# Reading a minibinder interface on a Knr4/Smi1-like protein

The target was a Knr4/Smi1-like domain-containing protein from Xanthomonadaceae, possibly just one domain of it. Its site combined two helical leucines with charged side chains and a tyrosine-bearing loop.

Target sequence: MTDSQVIEITEHLQILGFPLEHAVDCPWLAKLEASFGRRLPEPYRSLLEFYRFRAFDVPGFESFSNLGDGSDEDITVAPFKDPAVRDWLIPRGFLQIGRPDTGSYDPVCLDMRTRPDAPAIVRFDHEDILLNRSRIEPIVVAESFSALVLAG

Starting minibinder, 89 residues: MSEAKKRIKKLAEEFLKYELPKYNEEEQEFVREFISRVKEVLKIADTPEEIAELIKEALEDLFKEYDNDDRKFRFEMYKFAHELLKQLE

A model of the two together, with the target as the first chain:
Amino acid sequence: MTDSQVIEITEHLQILGFPLEHAVDCPWLAKLEASFGRRLPEPYRSLLEFYRFRAFDVPGFESFSNLGDGSDEDITVAPFKDPAVRDWLIPRGFLQIGRPDTGSYDPVCLDMRTRPDAPAIVRFDHEDILLNRSRIEPIVVAESFSALVLAG
Amino acid sequence: MSEAKKRIKKLAEEFLKYELPKYNEEEQEFVREFISRVKEVLKIADTPEEIAELIKEALEDLFKEYDNDDRKFRFEMYKFAHELLKQLE
């Protein structure tokens, strides 16, 4: 079926040394999608649904964890904890799923604007967002979530 | 406009009282200087656009002057500036 993308991603992450724990479902997934106001795209949605993981790193991207533990670095908290950034991103169709692998506070996002089923991965300068600069353009990090992870 | 300036002054005083103690000595000096410059902006400028630009300029100038590269401190100061600028809507 279509699960081959998530299997490829999880096998790749394990080769890179990032442990993934399989789960039968994700109790916080529906609430997460409600908080974003959108259904999350594949294969990212299946990754969250069926796998638990700490932050992993690939070039250009450090993920939030998927543990549901209330940590400031977890997917259930991190995209929502800074209202100034959150309230700029979500209404414009950007769903933050991590940060750059450098440790910058720049949001790295799914770009849901034109291809919500297969979004590009983009980054913003958080300082431009916070100072409400007149023109804030996304920087493309990868053409898709699969491309982002598999390039690692 | 007088009301926006009062809200900005209040936010700045609350930051000095409740947030300043969380920072080290060099960072506290930065914060005090930033707030001092914000208060001067409020004395000399009257339009939301002018006040906003001068506050942004003050923050960016101070980061150049202090040559501070602490990512967390910088993020917190940009968030504080965001809250001040929001009062000018």

All structures and binding effects here came from computation, not from experiments.

Binder helix 4 initially ran across target D82, A84, the T102–Y105 loop and the H126–L131 stretch, while helix 3 reached target L131 and R133. Each mutant was made from the incumbent, the best design so far, and its mutations were kept only if it did better. Mutated positions always belong to the binder.

## The charged contacts and the face of helix 4

K72→V/R74→H replaced a lysine that grazed target Y105 and an arginine that lay against target E127 in a salt bridge. The result was a large loss of predicted affinity. The mutant could not be placed reliably on the target. Histidine is shorter than arginine and mostly neutral, so losing the salt bridge was a plausible cause, although valine's low helix propensity may have contributed.

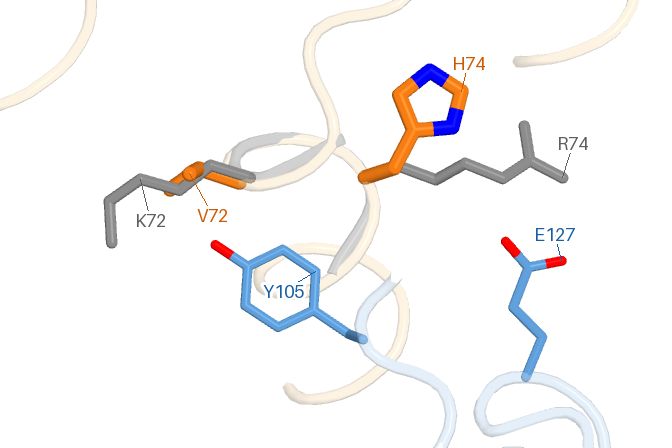
R74→H and K72→V laid onto the incumbent's pose near target Y105 and E127, with old side chains gray, new ones orange and target residues blue. Each close-up shows one of several predicted models, with close polar atoms joined by dashes; some don't hold up in repeat predictions, and the text doesn't count them.

E60→R/K72→L changed the salt-bridge partner of target R133 and the lysine beside target Y105. With these in place, the modelled binder engaged the target less well than the incumbent. R60 found no lasting contact, L72 still only brushed Y105, and binder R74 stopped packing against target E127. The broken charge pair at position 60 was the likelier cost.

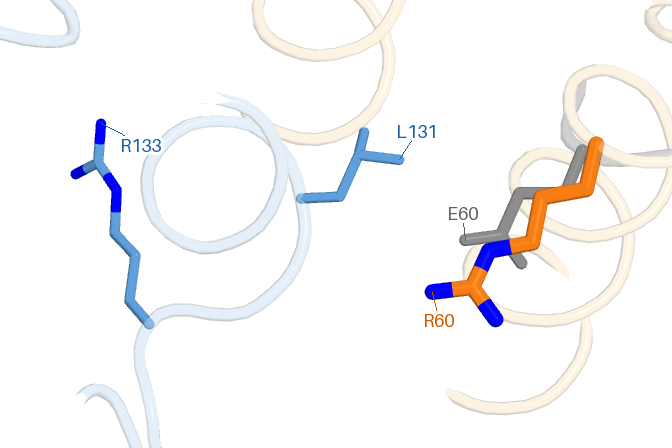
E60→R beside target L131 and R133.

F75→I/L85→A altered a ring seated among target D82, Y105, H126 and L130, and a leucine resting on target L131. This mutant was expected to bind far less tightly. No dependable pose emerged. Both replacements offered less nonpolar surface, and a branched isoleucine probably could not fill the space of a flat ring.

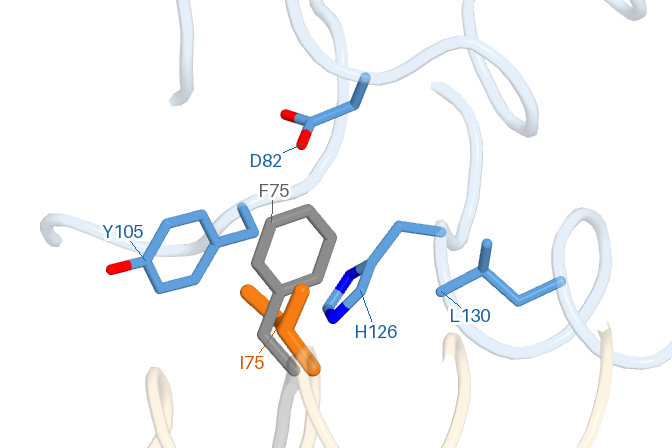
F75→I laid onto the incumbent's pose among target D82, Y105, H126 and L130.

R71→D/L85→H changed that same leucine on target L131, plus an arginine that hydrogen-bonded to the target's T102 backbone and leaned on its G103 and Y105. The pair appeared highly detrimental to predicted binding. The binder moved to a different pose, with D71 hydrogen-bonded to target Q14 and pressed against the like-charged E11, while H85 touched target V24 and hydrogen-bonded to D25. Those contacts apparently made a poor substitute for the original site.

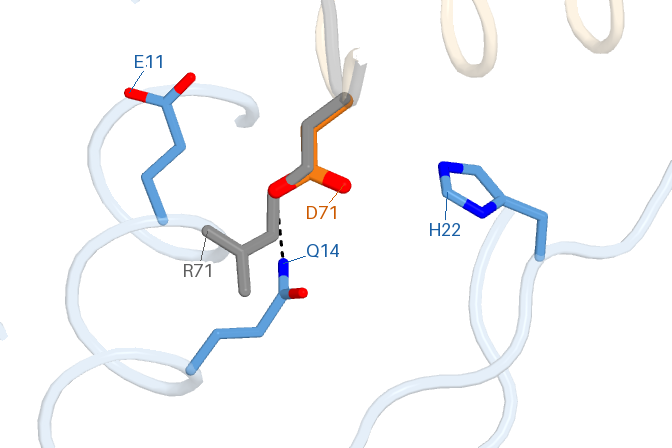
R71→D near target E11, Q14 and H22, with the old binder laid onto the new pose.

R74→P/L85→F replaced the partners of target E127 and L131, respectively. Predicted affinity fell steeply, and the complex had no trustworthy arrangement. Proline removes both the charge and a backbone hydrogen-bond donor, so it may have disturbed helix 4 as well as the salt bridge.

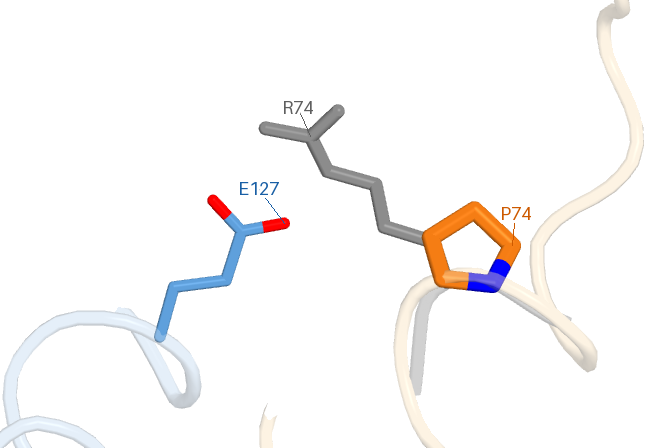
R74→P laid onto the incumbent's pose beside target E127.

## Around target L130 and L131

K56→R/L85→F changed two residues touching target L131, with K56 also hydrogen-bonded to its backbone. In the prediction, the target was engaged worse than by the incumbent. R56 kept those contacts and added a bond to the target's N132 backbone, while F85 touched both L131 and N132. However, R56 also came close to target R133, and repulsion may have outweighed the added contacts.

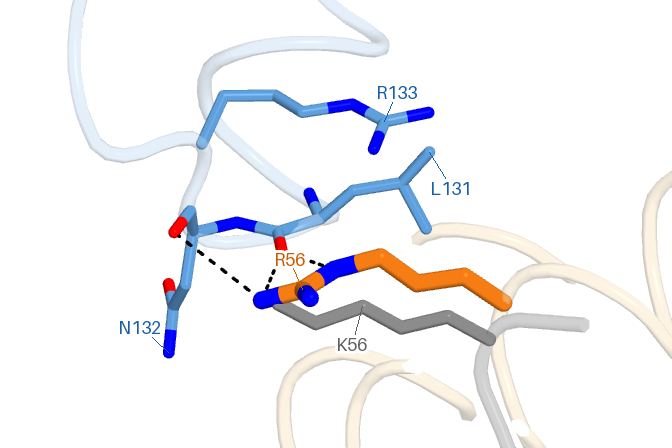
K56→R beside target L131, N132 and R133.

Y78→K/K79→Y exchanged neighbours. Y78 had covered target E127, L130 and L131, and K79 had paired with target D82 while lying against L130. With the swap, binding was expected to be much weaker. The binder's placement was unresolved. Composition was unchanged, but the swap presumably put a charge over the leucines and took one away from the aspartate.

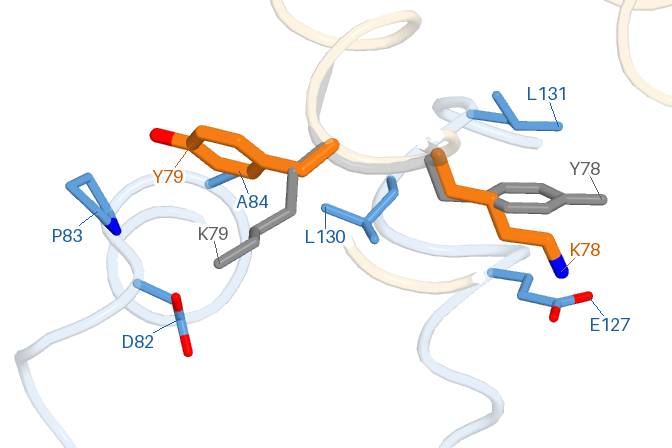
Y78→K and K79→Y laid onto the incumbent's pose near target D82, A84, E127, L130 and L131.

E60→D/R74→E altered the salt bridges to target R133 and E127, respectively. The combination appeared severely harmful to computed binding and yielded no credible pose. A glutamate at 74 would face another acid, and the shorter aspartate at 60 might have struggled to reach its partner.

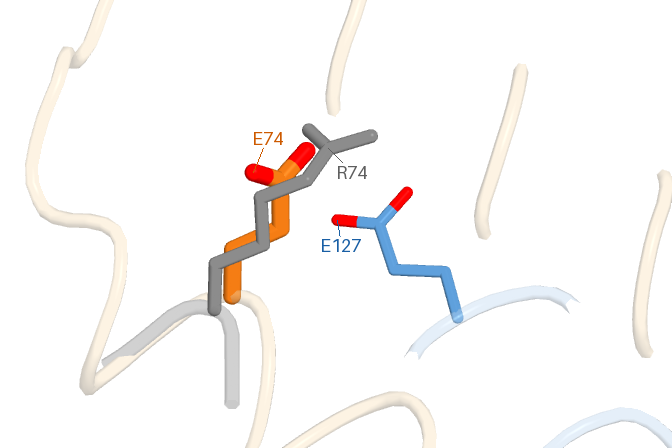
R74→E laid onto the incumbent's pose beside target E127.

Y78→R/L85→W replaced the tyrosine over target E127, L130 and L131, and the leucine on L131. This variant showed a large drop in predicted affinity, with no reliable structure to inspect. Arginine could in principle pair with the glutamate, but it probably covered the leucines poorly, and tryptophan may have been too bulky.

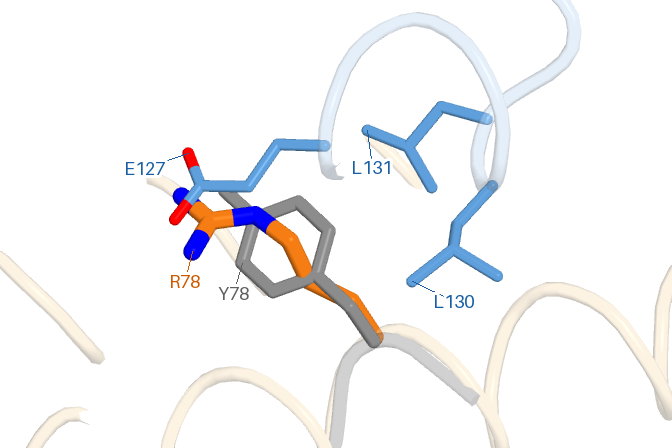
Y78→R laid onto the incumbent's pose over target E127, L130 and L131.

## Between target D82 and Y105

R71→Q/K79→R changed the arginine on the target's T102–Y105 loop and the lysine contacting target D82 and L130. The modelled engagement was far poorer than that of the incumbent, still the starting design. Q71 lay against target G103, S104 and Y105 without the T102 hydrogen bond. R79 kept the salt bridge but left L130, and binder R74 lost its packing on target E127. These modest changes did not fully explain so large a decline.

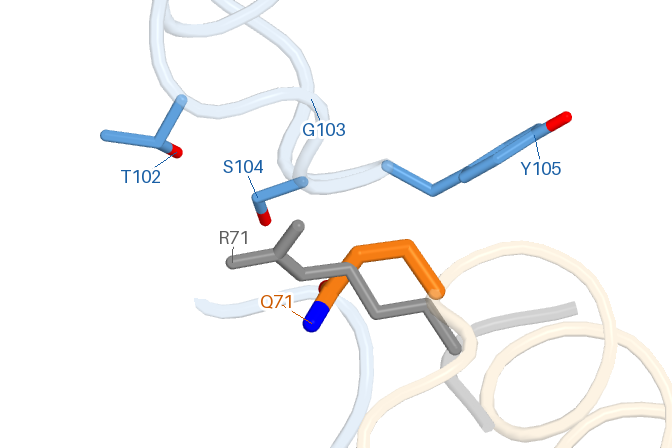
R71→Q beside target T102, G103, S104 and Y105.

F75→L/L85→Y revisited the ring among target D82, Y105, H126 and L130, and the leucine on target L131. The binder was expected to hold on much less tightly, and it settled into no convincing pose. As with isoleucine, this suggested that hydrophobicity alone was insufficient at 75, though both mutants also changed position 85.

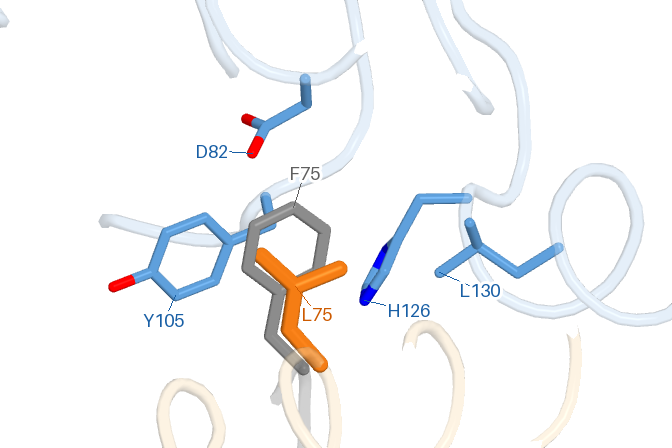
F75→L laid onto the incumbent's pose among target D82, Y105, H126 and L130.

## Helix 3 and its neighbours

D46→E/E60→R combined a loop position that had no stable target contact with the partner of target R133. It appeared detrimental to predicted binding. E46 stayed uninvolved, and R60 formed a salt bridge with target D128 but sat near the positive R133. Binder R74 also lost its packing against target E127. The new charge pair seemingly did not repay the loss of the original.

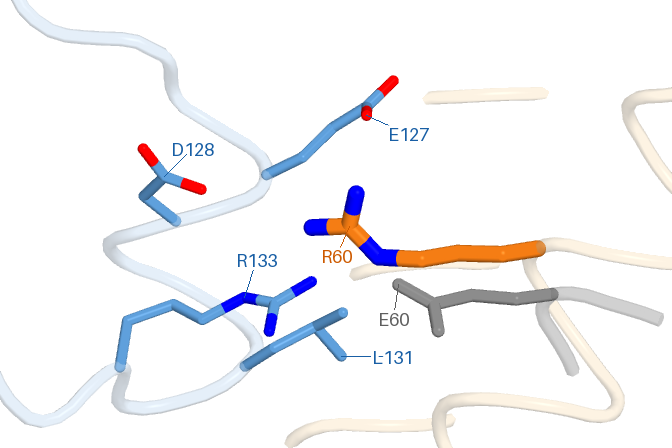
E60→R near target E127, D128, L131 and R133.

K56→A/F75→M replaced the lysine bonded to the target's L131 backbone and the ring between target D82, Y105, H126 and L130. Predicted affinity dropped sharply. A56 still touched L131 but could not make the side-chain hydrogen bond, and M75 kept the ring's partners except D82. Binder R71 gained a bond to the target's G103 backbone and came off Y105. Either the missing lysine bond or the trade of a rigid ring for a flexible chain could have been responsible.

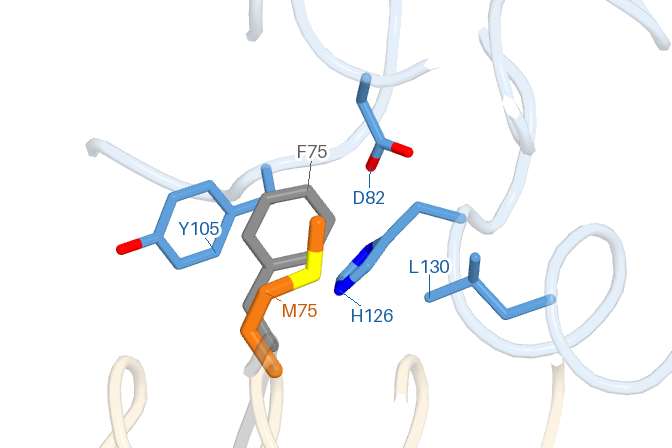
F75→M among target D82, Y105, H126 and L130.

K56→E/K72→G changed the lysines that bonded to target L131 and skimmed target Y105. With both in place, computed engagement was far worse than the incumbent's, and the pose was uncertain. Glutamate cannot donate a hydrogen bond to a backbone carbonyl as lysine does, and glycine may have loosened helix 4.

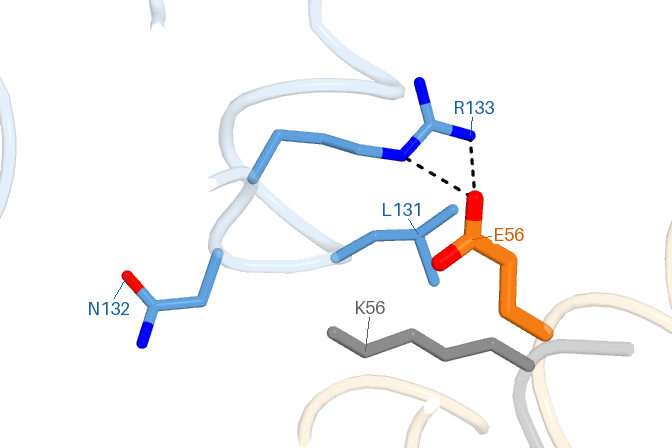
K56→E beside target L131, N132 and R133.

K56→F/K79→N removed the lysine on target L131 and the one spanning target D82 and L130. Much weaker binding was expected, and no well-defined complex formed in the model. The likely explanation was the simultaneous loss of a backbone hydrogen bond and a salt bridge.

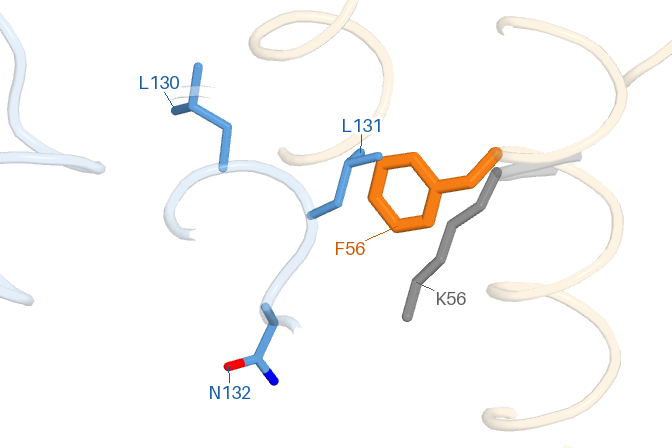
K56→F laid onto the incumbent's pose near target L130, L131 and N132.

A4→V/E60→R changed a helix 1 alanine with no persistent target contact and the glutamate paired with target R133. The pair appeared unfavorable for modelled binding. V4 made no steady contact, R60 sat near the like-charged R133, and binder R71 lost its bond to target T102. E60→R had now fallen short with three different companions, which pointed to the charge reversal itself.

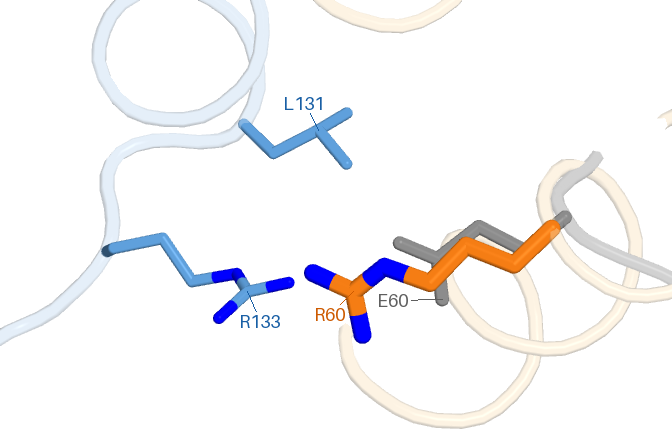
E60→R next to target L131 and R133.

## The Y105 loop and the adjoining nonpolar patch

L59→V/R71→H, again made on the starting design, changed a helix 3 leucine without a steady target contact and the arginine on target T102, G103 and Y105. The variant gained predicted affinity and became the incumbent. V59 touched target L131, and H71 lay along target G103, S104 and Y105, without the T102 hydrogen bond. Binder F75 additionally reached target V85, and binder K79 now packed against target D82. Closer seating may have explained the gain, but neither mutation was tested alone. Q71 had touched the same loop residues in a much poorer mutant, so those contacts by themselves were no explanation.

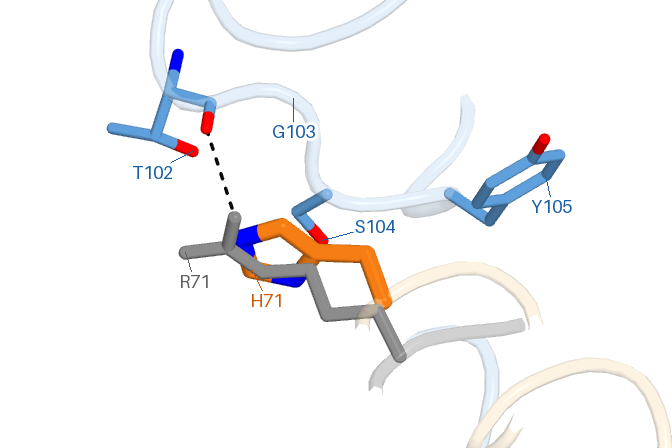
R71→H beside target T102, G103, S104 and Y105.

D69→L/F75→Y, added on top of V59 and H71, changed a loop aspartate with no lasting target contact and the ring among target D82, V85, Y105, H126 and L130. The target was predicted to be engaged better than by the incumbent, and both mutations were kept. Y75 preserved the ring's contacts and added a hydrogen bond to target D82. L69 made no steady contact, and binder R74 lost its packing on target E127 while keeping the salt bridge. The new hydroxyl was the most visible explanation, although an indirect effect of L69 remained possible.

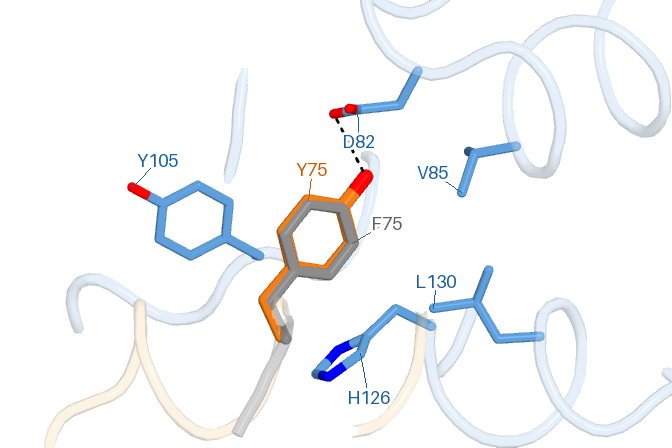
F75→Y among target D82, V85, Y105, H126 and L130.

## The whole interface

The best design carried L59→V/D69→L/R71→H/F75→Y and was predicted to bind far better than the start. Its interface was modelled with confidence, and in that model H71 did hydrogen-bond to the target's T102 backbone.

Final sequence: MSEAKKRIKKLAEEFLKYELPKYNEEEQEFVREFISRVKEVLKIADTPEEIAELIKEAVEDLFKEYDNLDHKFRYEMYKFAHELLKQLE

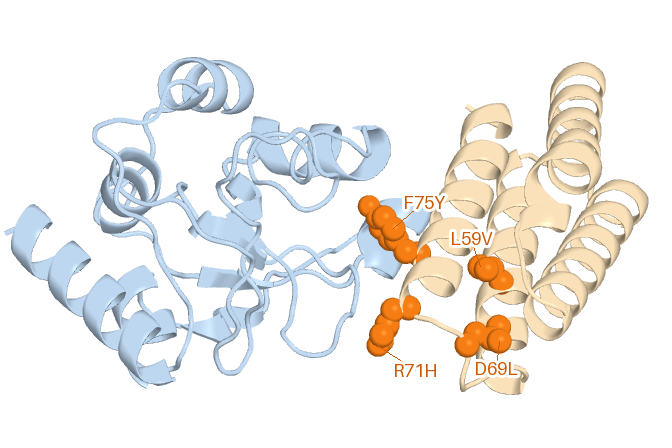
The whole final complex, with the target pale blue, the binder pale orange and side chains that differ from the start as orange spheres.

Because every mutant carried two mutations, the preferences at single positions remained inferences. The predictions favored an aromatic centre on helix 4: a ring at 75, preferably a tyrosine able to bond to target D82, and Y78 over target L130 and L131. Binder H82 lay on target A84 and bonded to the L130 backbone, though it was never varied. The favored design also placed aliphatic V59 and L85 against target L131, and H71 and K72 along the target's Y105 loop.

Around that centre, the predictions favored complementary charges, with E60 facing target R133, R74 facing target E127 and K79 facing target D82, plus K56 as a donor to the target's L131 backbone. They disfavored mutants that reversed or removed those charges, replaced the ring at 75 or 78 with a nonaromatic side chain, or put proline or glycine in helix 4. No mutant that replaced L85 was predicted to improve binding, so leucine remained the safest choice there.